Tuning an antibody Fv against a barstar domain

The starting design is an antibody Fv, modelled with its heavy chain (VH) and light chain (VL) against a mostly helical, acidic face of a barstar (barnase inhibitor) domain-containing protein from Streptosporangiaceae. The complexes are computer models, and every binding outcome is a prediction drawn from them, not a measurement.

Target: MSRGTVEEVSARDVASRIGAATPHRLDGTRMTTSAEAMDAIVEALEPPGDGFRHNLDAFYDVLTDLSWLPPGEHLLVWSDPSALWSEDRSAYDAIRVVLAEAVADGSSGESFLSVLIMTD

Starting design: VH: EVQLVESGGGLVQPDGSLRLSCAVSGYSDFDDSVWNWIRQTPGKGLEWVASVRRSGTTHYNPSVKGRITISRDGSKNTFYLQMNSLRAEDTAVYYCAKRSLDYSLLPFDVWGQGTLVTVSS VL: DIQLTQSPSSLSASVGDRVTITCRASKSSPDLIDLLLNWYQQKPGRAPKLLIYAASNLQSGVPSRFSGSGSGTHFTLTISSLQPEDFATYYCQQGSIKTYTFGQGTKVEIK

Predicted complex (target, then binder):
Amino acid sequence: MSRGTVEEVSARDVASRIGAATPHRLDGTRMTTSAEAMDAIVEALEPPGDGFRHNLDAFYDVLTDLSWLPPGEHLLVWSDPSALWSEDRSAYDAIRVVLAEAVADGSSGESFLSVLIMTD
Amino acid sequence: EVQLVESGGGLVQPDGSLRLSCAVSGYSDFDDSVWNWIRQTPGKGLEWVASVRRSGTTHYNPSVKGRITISRDGSKNTFYLQMNSLRAEDTAVYYCAKRSLDYSLLPFDVWGQGTLVTVSS
Amino acid sequence: DIQLTQSPSSLSASVGDRVTITCRASKSSPDLIDLLLNWYQQKPGRAPKLLIYAASNLQSGVPSRFSGSGSGTHFTLTISSLQPEDFATYYCQQGSIKTYTFGQGTKVEIK
């Protein structure tokens, strides 16, 4: 049904999972608040212009647009997710919910989002 | 202080139409918010009906899709629920509500007082 | 997709009683994630009022006798010492970015 996926992967499996997809890497050690996490994710996708990045609706809109990105799979590769999870569990849960729903809803164009959560 | 006030409820015949309004005051970020309609009946309790996001994108409970349209007008700080082809099961108190924009919360943090819609012949 | 079932549907209690209400989800959110579960209080003729957000966080202005706990598919609302103003109906609610589900409600009545 959905083109994209949300997956948990180990470091050794990341390269094979990326394949022909375009990776967008996140350094989870710098993502210790909801605002930092949303900013890091949005920045990794390099949308044009500016805007509000600190609320879940602006965040969802970026994740389901992707019209500025080349066709194909775009992978958010989230290393060290435990930083957010341990510092603000509610923020982690909310961001994971929005990521999952955005991936499931997809975009209208030829670019689409997947998320890889690093286990190690 | 944010306040939401519903209007437009009343008695309507089956297959009729009605438009509800929710006027928002005390809030400067109307265009950046997510606005909702939630209805309540004695038999089904609270049921989310529709939402409209700042982009103009709308979402609907499947139970009402195709008959009900949510819309908003930022110039009037007001959003609306257009209800068509009304049925007995649409009889309810209709609340408008603001969904929280907080990154760690998705609750309905401000509610209106409710307006009654009665569908009967 | 997710159905929320509250237990009990109604209860009778006296002022001073400890009251516990449960909310169970038909499943956790798709694939991995804890629910963003919220609790509301509603008095007759009034709009619902937010009490607890994200399972355990007390909304501003809500008395400390209210608390929430739980994760996954099982959540509880506790009133440690029931007061006269607490006789009401309580609803749990699961939020998402798009769709929202409420429990059927739990009516707390005076014994």
């Amino acid at each position: 049904m959905s083109r994209g996926t949300v997956e948990e992967v180990s470091a050794r499996d990341v390269a094979s999972r990326i394949g022909a997809a375009t990776p967008h890497r996140l350094d989870g050690t710098r993502m210790t608040t909801s605002a930092e996490a949303m900013d890091a994710i949005v920045e990794a996708l390099e949308p044009p212009g500016d805007g509000f990045r600190h609320n879940l609706d602006a965040f969802y809109d970026v994740l389901t647009d992707l019209s500025w990105l080349p066709p194909g799979e775009h992978l958010l590769v989230w290393s060290d997710p435990s930083a957010l999870w341990s510092e603000d569990r509610s923020a982690y849960d909310a961001i994971r919910v929005v990521l999952a729903e955005a991936v499931a809803d997809g975009s209208s164009g030829e670019s689409f989002l997947s998320v890889l959560i690093m286990t190690d | 202080e944010v306040q939401l006030v519903e209007s437009g409820g009343g008695l309507v015949q089956p297959d009729g139409s009605l438009r509800l309004s929710c006027a928002v005051s005390g809030y400067s970020d109307f265009d950046d918010s997510v606005w909702n309609w939630i209805r309540q009946t004695p038999g089904k309790g609270l049921e989310w009906v529709a939402s409209v996001r700042r982009s103009g994108t709308t979402h609907y409970n499947p139970s009402v899709k195709g008959r009900i349209t949510i819309s908003r007008d930022g110039s009037k700080n007001t959003f609306y629920l257009q209800m068509n082809s009304l049925r007995a099961e649409d009889t309810a108190v209709y609340y408008c509500a603001k969904r929280s924009l907080d990154y760690s919360l998705l609750p309905f943090d401000v509610w209106g007082q409710g307006t009654l819609v009665t569908v009967s012949s | 997709d997710i159905q929320l079932t509250q237990s009990p549907s109604s209860l009778s209690a006296s002022v001073g009683d400890r009251v516990t209400i449960t909310c169970r989800a038909s499943k956790s959110s798709p694939d991995l994630i804890d629910l963003l579960l919220n609790w509301y209080q509603q008095k007759p003729g009034r709009a619902p009022k937010l009490l607890i957000y994200a399972a355990s966080n007390l909304q501003s202005g809500v008395p400390s006798r209210f608390s929430g706990s739980g994760s996954g598919t099982h959540f509880t609302l506790t009133i440690s010492s029931l007061q006269p103003e607490d006789f009401a109906t309580y609803y749990c609610q699961q939020g998402s970015i798009k769709t929202y589900t409420f429990g059927q409600g739990t009516k707390v009545e005076i014994k």

Numbering is sequential along each chain. VH Arg53 forms salt bridges with target Asp57 and Asp61 and lies against Tyr60, while VH Arg99 also pairs with Asp57. VH Tyr103 and Leu106 touch target Leu56. VL Ile33 and Leu36 rest on the helix bearing target Asp93 and Val97, and VL Ser96, Ile97 and Lys98 meet target Tyr60, Glu101 and Asp105. Each variant is compared with its parent, the best design so far.

VL Y100T raises predicted affinity and becomes the parent. Neither side chain at this CDR-L3 position touches the target steadily, so the effect is presumably indirect. Elsewhere, VH Asp29 gains a salt bridge with target Arg53 and VH Leu101 reaches target Asn55, while VL Ile33 leaves target Asp93.

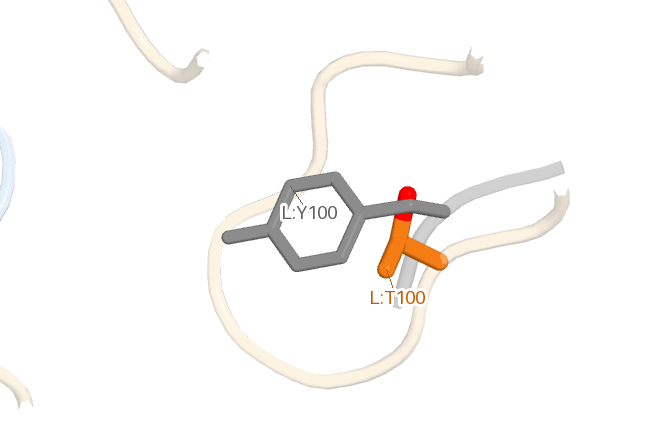
VL Y100T, with the old side chain gray and the new one orange; target residues, blue in close-ups, are too distant to appear. Throughout, dashed lines are the polar contacts of just the one model drawn; the text counts only contacts that most of the models share.

VH S100G+D102E ranks about level with the parent. In CDR-H3, Ser100 only grazes target Asp57 and glycine makes no lasting contact, while neither acid at 102 engages the target.

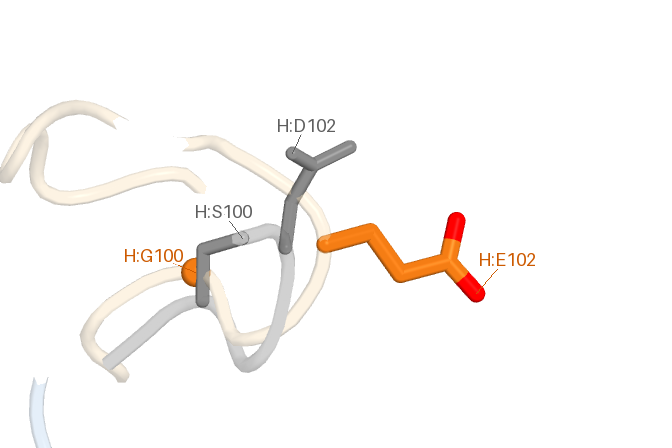
VH S100G+D102E, with no target residue near enough to draw.

VH D102E alone is predicted to be harmless, with no gain either. The longer side chain keeps its charge and still finds no partner, so the parent stays.

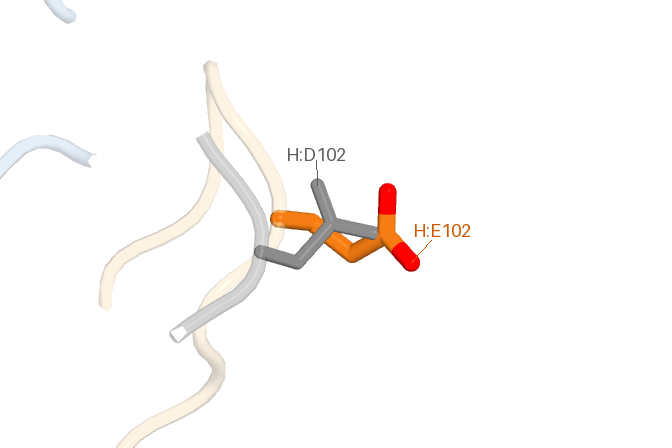
VH D102E, with no target residue within drawing range.

VH R53Y+L106I ranks far lower. The variant has no reliable modelled pose, so only the old contacts can guide us. Tyrosine cannot replace the salt bridges from this CDR-H2 arginine to target Asp57 and Asp61, a likely cause, although isoleucine may also fit target Leu56 less well than leucine does.

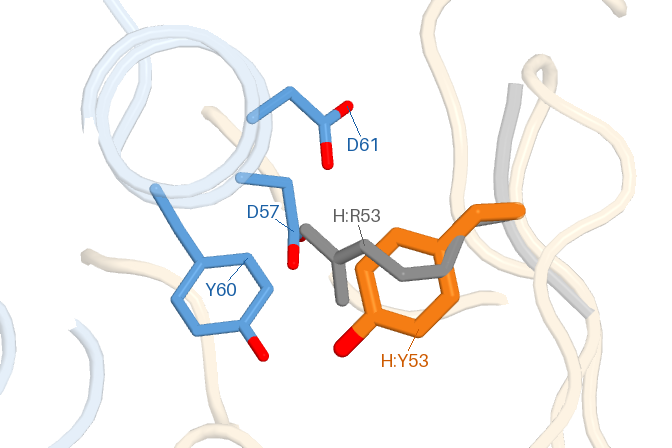
VH R53Y laid onto the parent's pose, with target Asp57, Tyr60 and Asp61.

VH D29T leaves predicted affinity essentially unchanged. This CDR-H1 position loses its salt bridge with target Arg53, and VH Leu101 leaves target Asn55, while VH Tyr103 picks up target His54 and Asn55. The salt bridge appears dispensable, or the new packing offsets it.

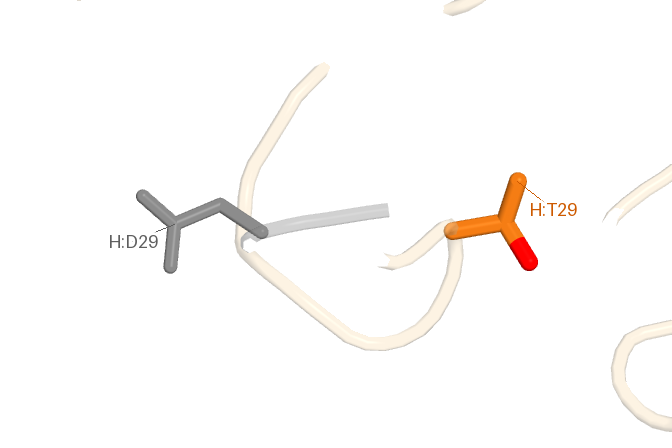
VH D29T with the parent laid onto the new pose and no target residue close enough to show.

VH S100F + VL L36F is expected to bind about as well as the parent. VH Phe100 merely brushes target Asp57, as serine did. In CDR-L1, Phe36 keeps target Val97 but trades Asp93 and Ala94 for Leu56, and VL Leu35 takes over Ala94. The added bulk seems only to redistribute packing.

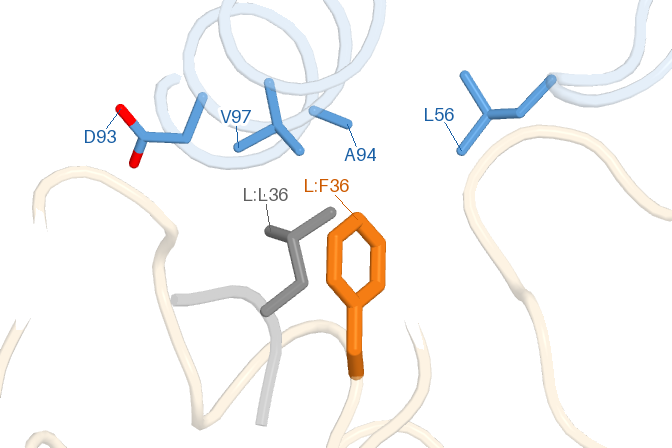
VL L36F with target Leu56, Asp93, Ala94 and Val97.

VH R53E+L105W is expected to be a far weaker binder, and no dependable pose emerges. Glutamate would put negative charge beside target Asp57 and Asp61. Tryptophan, replacing a leucine that skims target Leu56, could contribute too, but the loss of VH Arg53 is common to both large drops, which implicates it without isolating it.

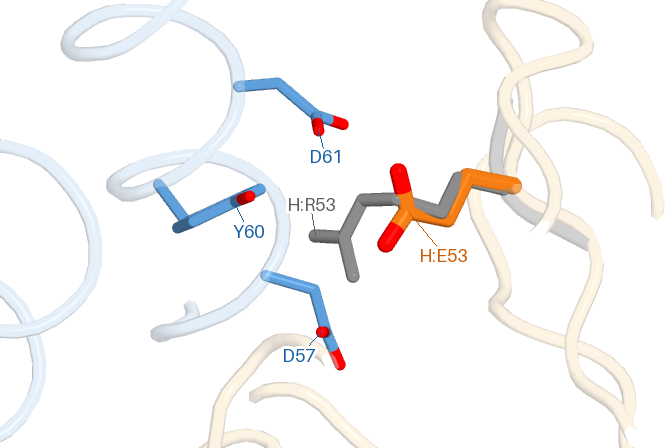
VH R53E placed on the parent's pose, beside target Asp57, Tyr60 and Asp61.

VH Y103P + VL D34Q ranks higher, and both mutations are carried forward. VH Pro103 still lies against target Ser34 and adds a hydrogen bond to it through its own backbone. VL Asp34 had paired with target Arg89 but sat near the like-charged Asp93; neutral glutamine gives up the pairing and rests on Asp93. Relieved repulsion or a stiffer CDR-H3 could explain the gain.

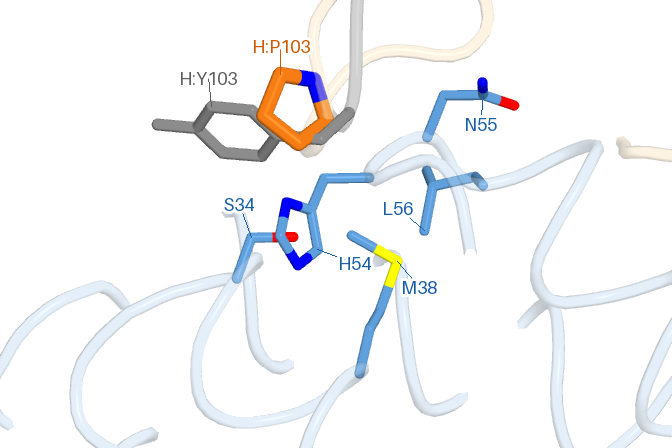
VH Y103P with target Ser34, Met38, His54, Asn55 and Leu56.

VL K98V is predicted to be neutral. Valine loses the salt bridge from CDR-L3 to target Asp105, settles against Tyr60 and Glu101, and keeps the backbone hydrogen bond to Glu101. Packing may compensate for the charge pair.

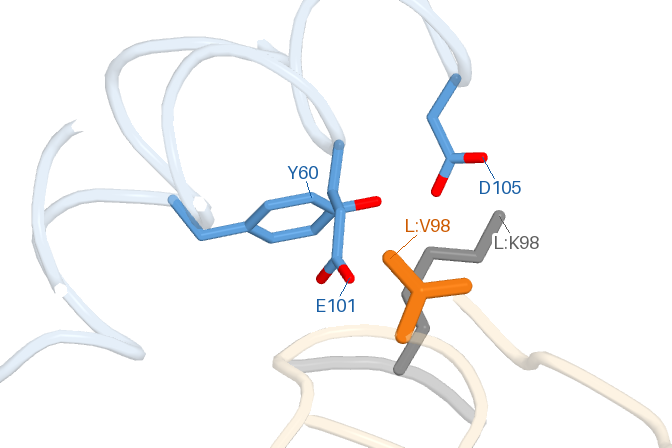
VL K98V with target Tyr60, Glu101 and Asp105.

VL L36G makes little difference to the ranking. Glycine abandons target Asp93, Ala94 and Val97, and the VH Pro103 hydrogen bond also disappears. VL Gln34 now reaches Val97, which may partly fill in. With phenylalanine also tolerated, position 36 seems undemanding.

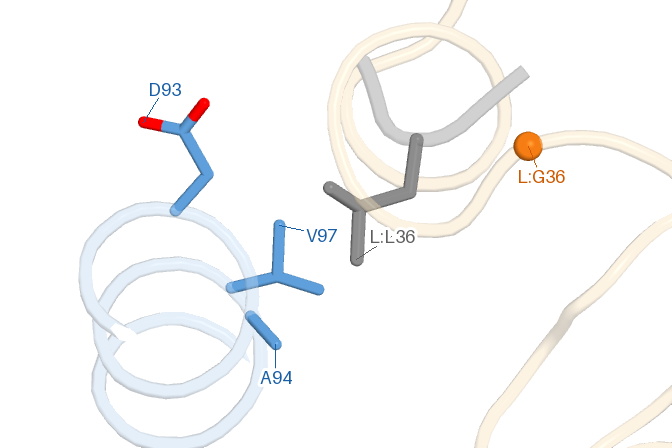
VL L36G with target Asp93, Ala94 and Val97.

VH S55D+L101G lowers predicted affinity. Where Ser55 of CDR-H2 hardly met target Asp61, aspartate brings a like charge close, and Gly101 gives up most of the leucine's contact with target Asn55. VH Arg54 gains a salt bridge to Asp61, apparently not enough. Earlier variants lost the Leu101 contact without penalty, so repulsion is the likelier cause, though the two are not separated.

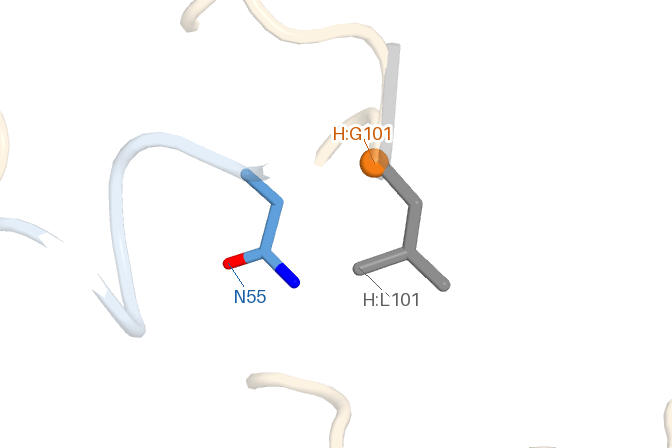
VH L101G with target Asn55.

VH P103M + VL I33W ranks alongside the parent. Methionine loses the hydrogen bond to target Ser34 but spreads over Ser34, Ala35, Met38 and His54. Tryptophan leaves target Val97 for Tyr92, Asp93 and Arg96, hydrogen bonding to Asp93. Broader contact need not mean higher predicted affinity.

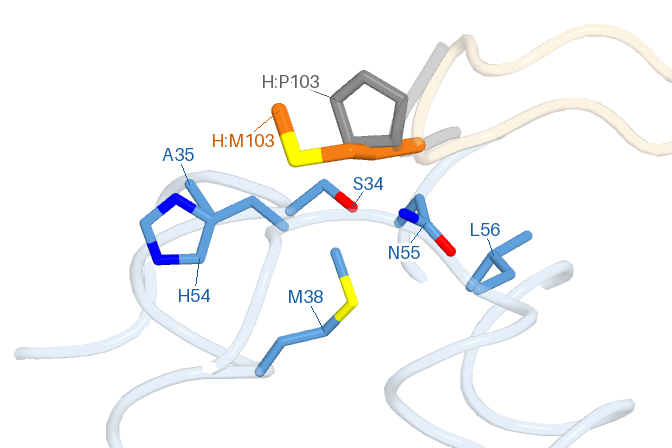
VH P103M with target Ser34, Ala35, Met38, His54, Asn55 and Leu56.

VL K98S has no clear effect on predicted affinity, so lysine stays. Serine drops the salt bridge to target Asp105 and hydrogen bonds to Glu101. Lysine, valine and serine all keep the backbone bond to Glu101, suggesting that the loop's placement matters more than this side chain.

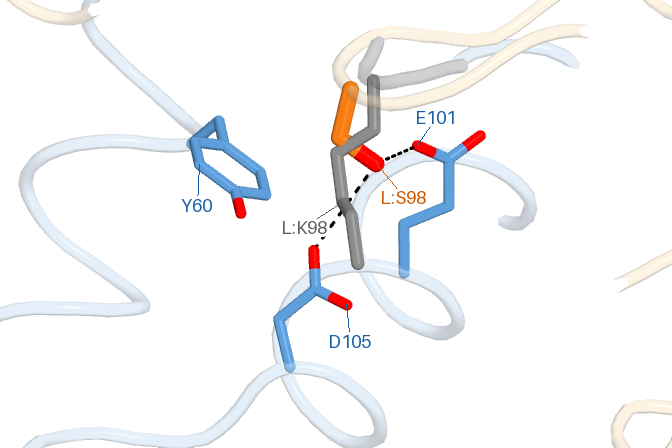
VL K98S with target Tyr60, Glu101 and Asp105.

VH L105F + VL L32Y is predicted to be helpful and is kept. Leu105 scarcely reached target Leu56, whereas the phenylalanine ring lies on Ser90 and Ala94. Neighbouring VH Ser104 now meets target Asn55 and hydrogen bonds to the Leu56 backbone, while VH Pro103 loses its bond to target Ser34. VL position 32 has no steady contact before or after. Better seating of CDR-H3 is a plausible explanation, but an indirect contribution from the tyrosine remains possible.

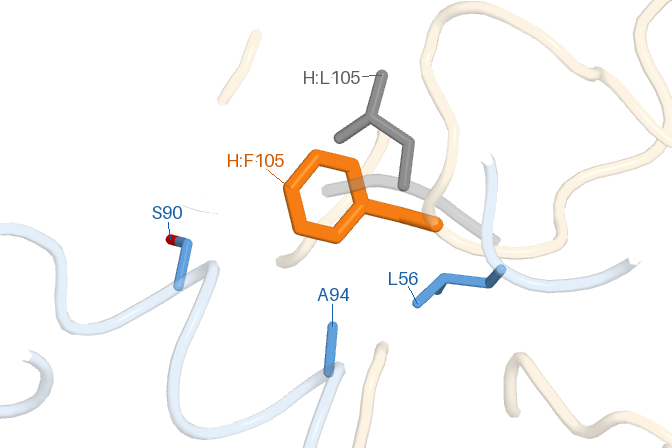
VH L105F with target Leu56, Ser90 and Ala94.

The best design carries VH Y103P+L105F and VL L32Y+D34Q+Y100T. It ranks far higher than the start, and its interface is predicted with confidence.

Final design: VH: EVQLVESGGGLVQPDGSLRLSCAVSGYSDFDDSVWNWIRQTPGKGLEWVASVRRSGTTHYNPSVKGRITISRDGSKNTFYLQMNSLRAEDTAVYYCAKRSLDPSFLPFDVWGQGTLVTVSS VL: DIQLTQSPSSLSASVGDRVTITCRASKSSPDYIQLLLNWYQQKPGRAPKLLIYAASNLQSGVPSRFSGSGSGTHFTLTISSLQPEDFATYYCQQGSIKTTTFGQGTKVEIK

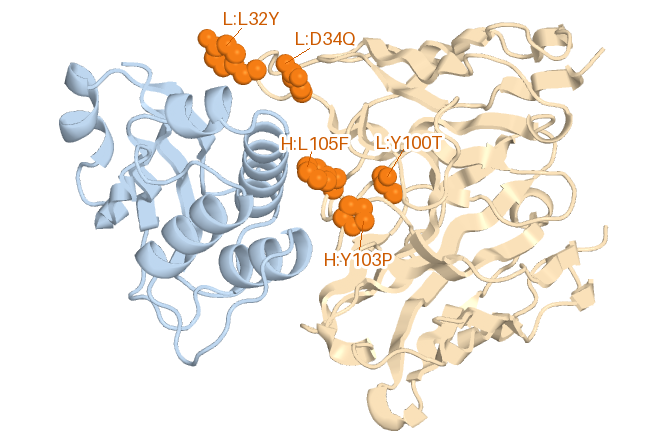
The final complex, with the target pale blue, the binder pale orange and the changed side chains as orange spheres.

For this target, the predictions favor positive charge facing Asp57 and Asp61, supplied by VH Arg53, with VH Arg99 also on Asp57. They favor nonpolar side chains around that centre: VH Leu106 on target Leu56, VL Ile97 on target Tyr60 and Val98, and probably an aromatic ring at VH 105 over target Ser90 and Ala94. Hydrogen bonds hold CDR-L3 to target Glu101 and VH Ser104 to the target Leu56 backbone. A neutral residue at VL 34 and threonine in place of tyrosine at VL 100 also feature in the higher-ranked designs.

VH 29, 100 and 102 and VL 36 and 98 appear tolerant, and extra bulk alone promises little. The models argue against replacing VH Arg53 and, more tentatively, against placing acidic side chains near target Asp61 or Asp93.